User: The target is the transcriptional regulator WhiB4 from Mycobacterium tuberculosis: MSGTRPAARRTNLTAAQNVVRSVDAEERIAWVSKALCRTTDPDELFVRGAAQRKAAVICRHCPVMQECAADALDNKVEFGVWGGMTERQRRALLKQHPEVVSWSDYLEKRKRRTGTAG

The starting antibody Fv, numbered sequentially along each chain, is: VH: QVQLQQSGPRLVRPSQTLSLTCAISGDSISKPGNVWSWIRQSPSRGLEWLGRTYYYSRWRNDYAVSVKSRITVNPDTSRNQFTLQLNSVTPEDTALYYCARARGWHFGPGARLDYWGQGTLVTVSS VL: QSALTQPASVSGSPGQSITISCTGTSSNVGGLNFLSWYQQHPDKAPKVLLYEVSKRPSGVSSRFSGSKSGNTASLTISGLQAEDQADYHCSSLDSNFLTVFGGGTKLTVL

In silico complex, binder last:
Amino acid sequence: MSGTRPAARRTNLTAAQNVVRSVDAEERIAWVSKALCRTTDPDELFVRGAAQRKAAVICRHCPVMQECAADALDNKVEFGVWGGMTERQRRALLKQHPEVVSWSDYLEKRKRRTGTAG
Amino acid sequence: QVQLQQSGPRLVRPSQTLSLTCAISGDSISKPGNVWSWIRQSPSRGLEWLGRTYYYSRWRNDYAVSVKSRITVNPDTSRNQFTLQLNSVTPEDTALYYCARARGWHFGPGARLDYWGQGTLVTVSS
Amino acid sequence: QSALTQPASVSGSPGQSITISCTGTSSNVGGLNFLSWYQQHPDKAPKVLLYEVSKRPSGVSSRFSGSKSGNTASLTISGLQAEDQADYHCSSLDSNFLTVFGGGTKLTVL
Repeated sequence: MSGTRPAARRTNLTAAQNVVRSVDAEERIAWVSKALCRTTDPDELFVRGAAQRKAAVICRHCPVMQECAADALDNKVEFGVWGGMTERQRRALLKQHPEVVSWSDYLEKRKRRTGTAG
Repeated sequence: QVQLQQSGPRLVRPSQTLSLTCAISGDSISKPGNVWSWIRQSPSRGLEWLGRTYYYSRWRNDYAVSVKSRITVNPDTSRNQFTLQLNSVTPEDTALYYCARARGWHFGPGARLDYWGQGTLVTVSS
Repeated sequence: QSALTQPASVSGSPGQSITISCTGTSSNVGGLNFLSWYQQHPDKAPKVLLYEVSKRPSGVSSRFSGSKSGNTASLTISGLQAEDQADYHCSSLDSNFLTVFGGGTKLTVL
């Protein structure tokens, strides 16, 4: 399980382990390939300090901004701009919501409530 | 400017462990977005990626399936270097070994190998 | 066996344009944009020429360009020069995000 790759889902069998890992990798490949910032020099998103607010504009209309944000929160990524969020913003969210086990689930539920309930 | 300087023995006997070190200057081993990789090259197999280490909330490793049971790549943050250990070597492990920095941590580890060490020819023979 | 297929050799005369192909699958070339090209002169380490299919690092001549169609990536060298004689390697990620290389192409400048 790498920090830059989705965790393997199950380890039941060698063949099943490989299948679970392939599904996780396919899911990550699917959203990563749609990220707007994949055409940007990665160094632009690893700027420090106040420059991060400006760099976050790169993510403004990214169709997978939520998936990117969830990945960074779930992996407790310390550095860089991810999903339109600065390092400070992510630290604040993690401190505010210590109960959240899966940020992908949390943000997906929040998105559906906001989008449907208004 | 980033430079990678390799060191380690060039002759290793079969069944022993191959150990190489890559010292980093002009960059930090712990800097986000950097991925520290080992690659080898031989006339019969060309370039072969072996594995990597990188910091993403914690130190992580990925290894090529062909060597996964025998390889270890370790960071040494206090010396700003990383190492390769390859156990139980055979003459088929004879190759020119490179360390390299990869970029791509944000969207996938190891996609762009932008700085390479000078290479170390390691011969495995009796 | 290499995960990515390159021709073993290509040749051209000074001033010509040549193209080197790199063919994989939908999982490592067609569906991803993490393909890179490396130039390697004799007794030297490889040097990155292109990344993300077509991006050039600072200091790499605009004579080097890249493209992709389906599962085949292409490196084009325009205005071929004697110093372009080298080995050329393509690289990508596999479906597990592990790095894979092509078999390499020897370019001879006639």

Expert: All structures and effects described here are unverified computational predictions, not measurements.

User: Does VH Tyr56Phe weaken or strengthen association with the target?

Expert: The starting design has no reliable pose, so the tyrosine's contacts are unknown. The swap probably weakens predicted association. The mutant cannot be placed confidently either, leaving the lost hydroxyl's role unclear.

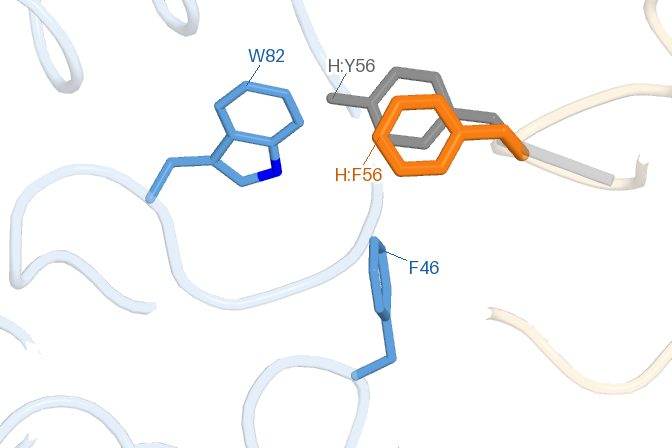
VH Tyr56Phe near target Phe46 and Trp82, with the old binder overlaid on the new pose, the old side chain gray, the new one orange and target residues blue. Dashes in these pictures mark polar contacts in a single prediction; some don't hold up in repeat predictions, and the text doesn't count them.

User: Does VH His106Trp/VL Asn33Trp bind more poorly than the baseline, as my colleague thinks?

Expert: Neither original residue has known contacts. Yes, predicted binding is poorer. The pose stays uncertain, and neither tryptophan can be blamed individually.

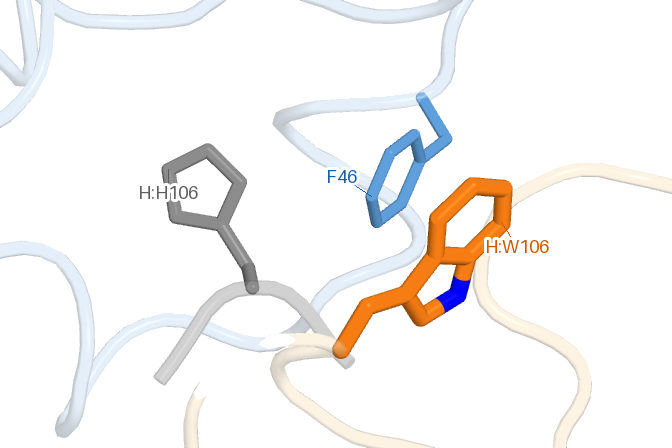
VH His106Trp near target Phe46, with the old binder overlaid on the new pose.

User: Would VH His106Val strengthen the grip?

Expert: The histidine's partners remain unknown. No, the modelled grip weakens, with no dependable pose to explain why. The starting design remains the baseline.

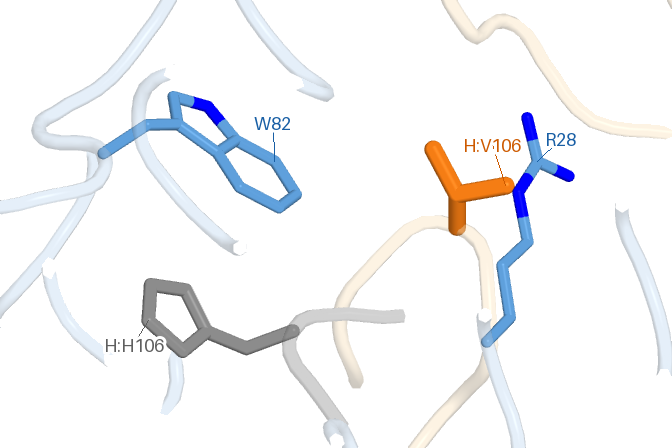
VH His106Val near target Arg28 and Trp82, with the old binder overlaid on the new pose.

User: How would VH Phe107Pro/VL Lys55Arg change engagement?

Expert: These residues lie in CDR-H3 and CDR-L2, without established partners. Predicted engagement strengthens greatly, and this mutant becomes the baseline. A defined pose emerges: VH Pro107 rests against target Trp31, Val32 and Trp82, and its backbone hydrogen-bonds to target Arg28. VL Arg55 meets target Thr39. Proline may stiffen the loop into a shape suiting this hydrophobic patch, though neither swap is tested alone.

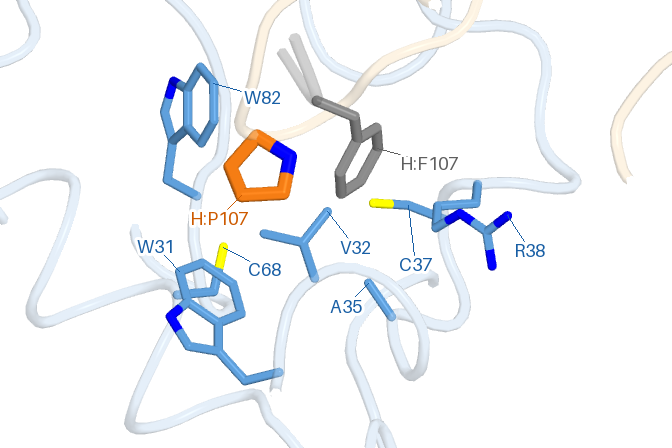
VH Phe107Pro among target residues including Trp31, Val32 and Trp82.

User: Could VH Pro32Ser/VL Leu32Trp cost some grip?

Expert: In CDR-H1, the proline lies against target Phe46 and Phe79, while the CDR-L1 leucine has no consistent partner. Yes, the predicted grip loosens sharply, and the pose becomes uncertain. Serine may suit the aromatic surface poorly, or tryptophan may crowd the interface.

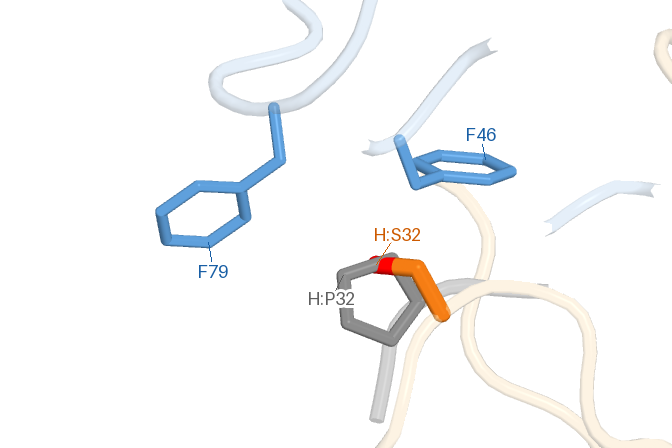
VH Pro32Ser beside target Phe46 and Phe79.

User: Does VH Arg58Lys/Arg60Gln weaken or strengthen association?

Expert: In CDR-H2, Arg58 makes no lasting contact, while Arg60 hydrogen-bonds to target Asn75. The pair is predicted to do neither, so the baseline stays. Neither new residue holds the target. The pose shifts, losing two salt bridges but adding packing on target Ala35, Phe46 and Phe79, which may compensate.

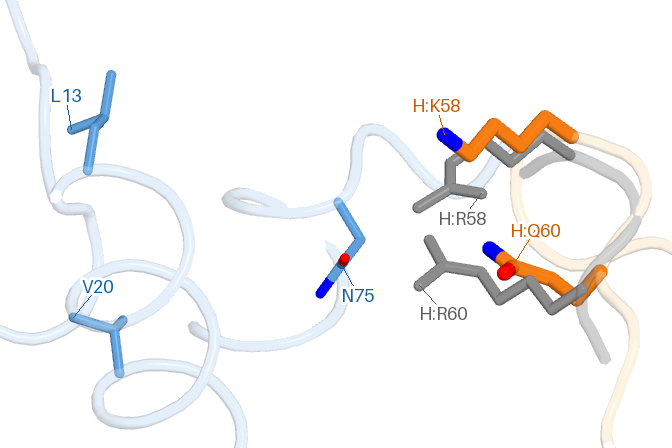
VH Arg58Lys/Arg60Gln with target Leu13, Val20 and Asn75.

User: My colleague expects VL Phe34Glu to bind less well than the baseline. Do you agree?

Expert: This CDR-L1 ring leans on target Ser33 and Arg38. Yes, modelled binding is probably poorer. Glutamate forms a salt bridge with target Arg38, but the pose shifts and VL Glu52 loses its own. The swap seems merely to relocate a charge pair while sacrificing the ring.

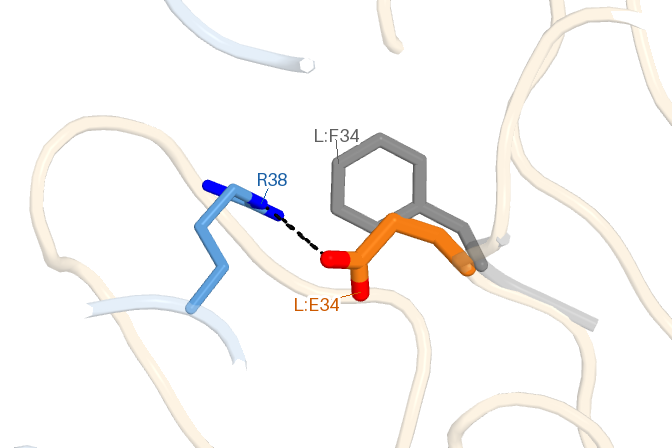
VL Phe34Glu beside target Arg38, with the old binder overlaid on the new pose.

User: Would VL Asn33Lys tighten the grip?

Expert: The asparagine only grazes target Arg38. No, the predicted grip weakens. Lysine puts a positive charge near that arginine, suggesting repulsion, and the shifted pose lacks the salt bridge from VL Glu52.

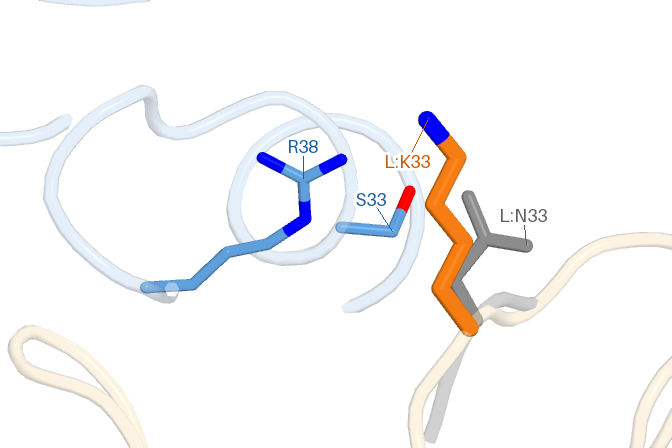
VL Asn33Lys near target Ser33 and Arg38.

User: How would VL Asp94Tyr change engagement?

Expert: This CDR-L3 aspartate has no stable target contact. Computed engagement strengthens, and the swap joins the baseline. Tyrosine just brushes target Ile29, while VH Tyr55, His106 and Pro107 gain packing on target Glu78, Phe46 and Ala35, respectively. The benefit may be indirect, through better seating of the loops.

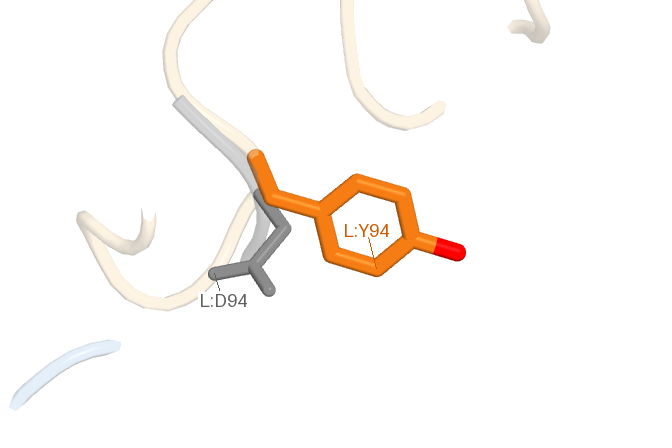
VL Asp94Tyr, with no target residue close enough to draw.

User: Could VH Trp105Phe cost the binder some grip?

Expert: This CDR-H3 tryptophan skims target Arg28, Pro42, Phe46 and Trp82. No, the predicted grip tightens slightly, and the swap is kept. Phenylalanine nestles against target Cys37, Pro42, Leu45, Phe46 and Trp82, so the smaller ring apparently fits better. Neighboring VH His106 trades target Leu45 and Phe46 for Trp31 and Val32.

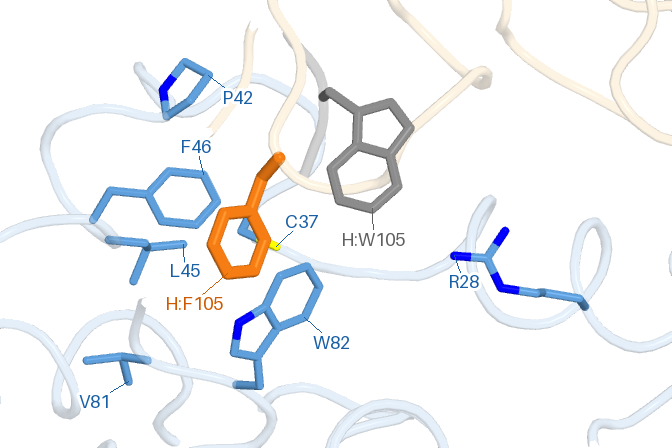
VH Trp105Phe among target residues including Cys37, Pro42, Leu45, Phe46 and Trp82.

User: Does VH Gly104Asp weaken or strengthen association?

Expert: This CDR-H3 glycine lightly touches target Pro42. Predicted association hardly changes, so the baseline stands. Aspartate gains a salt bridge with target Arg38, perhaps offset by losses elsewhere, including VH Tyr55's hydrogen bond to target Glu78.

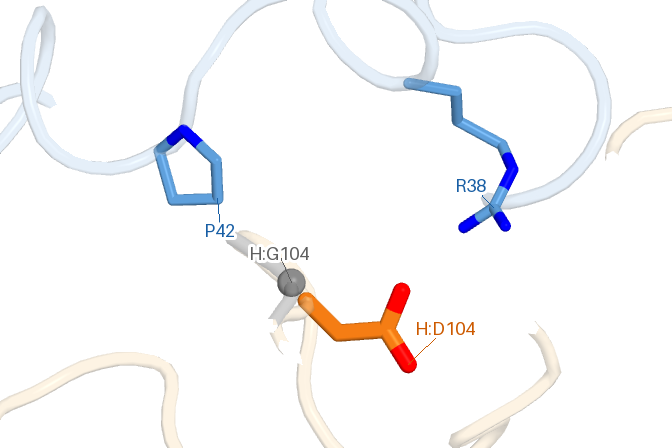
VH Gly104Asp near target Arg38 and Pro42.

User: Is my colleague correct that VH Arg60Gln/VL Leu35Val binds more poorly?

Expert: The arginine hydrogen-bonds to target Asn75, and the CDR-L1 leucine has no regular partner. Yes, binding is predicted to be weaker. Neither replacement keeps contact with the target, and VL Phe34 loses target Ile29. Since VH Arg60Gln is tolerated in the earlier pairing, valine may be unsettling its loop, but the backgrounds differ.

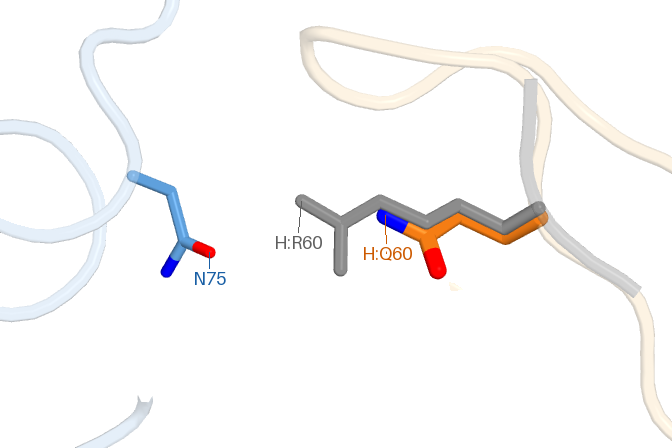
VH Arg60Gln beside target Asn75.

User: Would VL Tyr94Asp strengthen the grip?

Expert: The tyrosine makes only glancing contact with target Ile29. No, the modelled grip weakens, so tyrosine stays. Aspartate finds no steady partner, VL Phe34 loses target Ile29 and Ser33, and VH Lys31 loses its salt bridge. This again suggests that tyrosine supports contacts elsewhere.

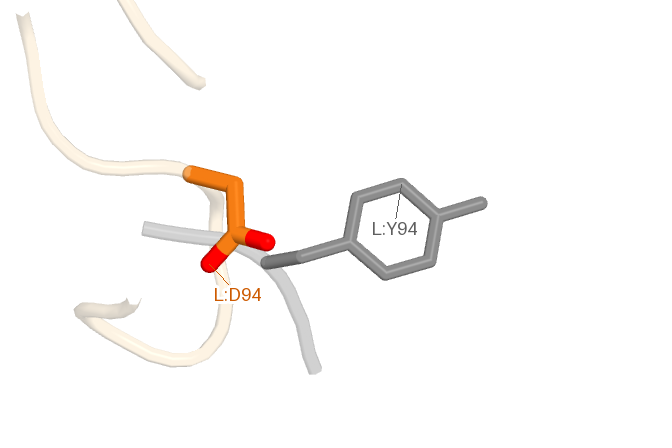
VL Tyr94Asp, with no target residue near enough to show.

User: How would VH Lys31Tyr change engagement?

Expert: This CDR-H1 lysine forms a salt bridge with target Asp43. Predicted engagement weakens. Tyrosine lies against that aspartate and hydrogen-bonds to it, which apparently does not replace the charge attraction.

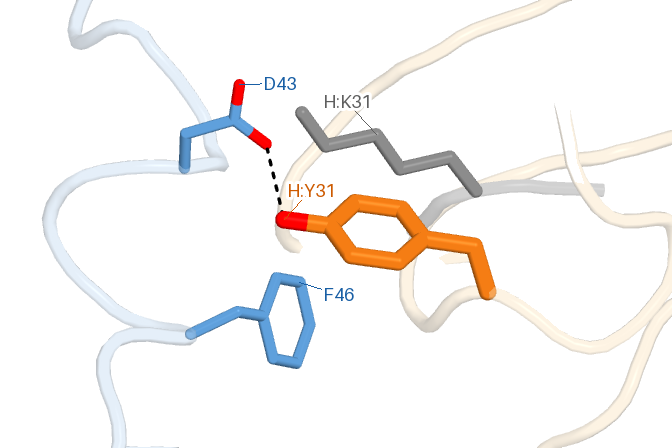
VH Lys31Tyr near target Asp43 and Phe46.

User: Which design comes out best overall?

Expert: The one carrying VH Trp105Phe/Phe107Pro and VL Lys55Arg/Asp94Tyr. It is predicted to bind far better than the start, with moderate confidence in its interface: VH: QVQLQQSGPRLVRPSQTLSLTCAISGDSISKPGNVWSWIRQSPSRGLEWLGRTYYYSRWRNDYAVSVKSRITVNPDTSRNQFTLQLNSVTPEDTALYYCARARGFHPGPGARLDYWGQGTLVTVSS VL: QSALTQPASVSGSPGQSITISCTGTSSNVGGLNFLSWYQQHPDKAPKVLLYEVSRRPSGVSSRFSGSKSGNTASLTISGLQAEDQADYHCSSLYSNFLTVFGGGTKLTVL

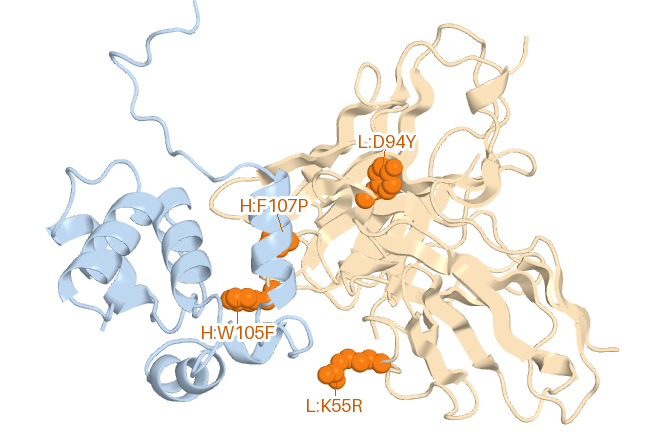
The final complex, with the target pale blue, the binder pale orange and side chains that differ from the start as orange spheres.

User: What does this target want from a binder?

Expert: The predictions favor a CDR-H3 fitted to the hydrophobic surface around target Trp82, with phenylalanine at VH 105 and histidine at VH 106. They favor VH Pro107 and VL Arg55 as a pair, although the proline is not among the final contacts and may mainly shape its loop. Nonpolar side chains extend the interface: VH Pro32 covers target Phe46, while VL Phe34 and Phe97 cover target Ile29 and Val32. At VL 94, tyrosine is preferred to aspartate.

Around this core, they favor complementary charges, with VH Lys31 and Arg103 facing target Asp43 and VL Glu52 facing target Arg38. VH Tyr55, Tyr56 and Arg60 supply hydrogen bonds to target Glu78, Asp71 and Asn75, respectively.

They argue against lysine at VL 33 beside target Arg38, tyrosine in place of VH Lys31, and especially the VH Pro32Ser/VL Leu32Trp pair. New salt bridges to target Arg38 bring no predicted gain when other contacts are lost in exchange.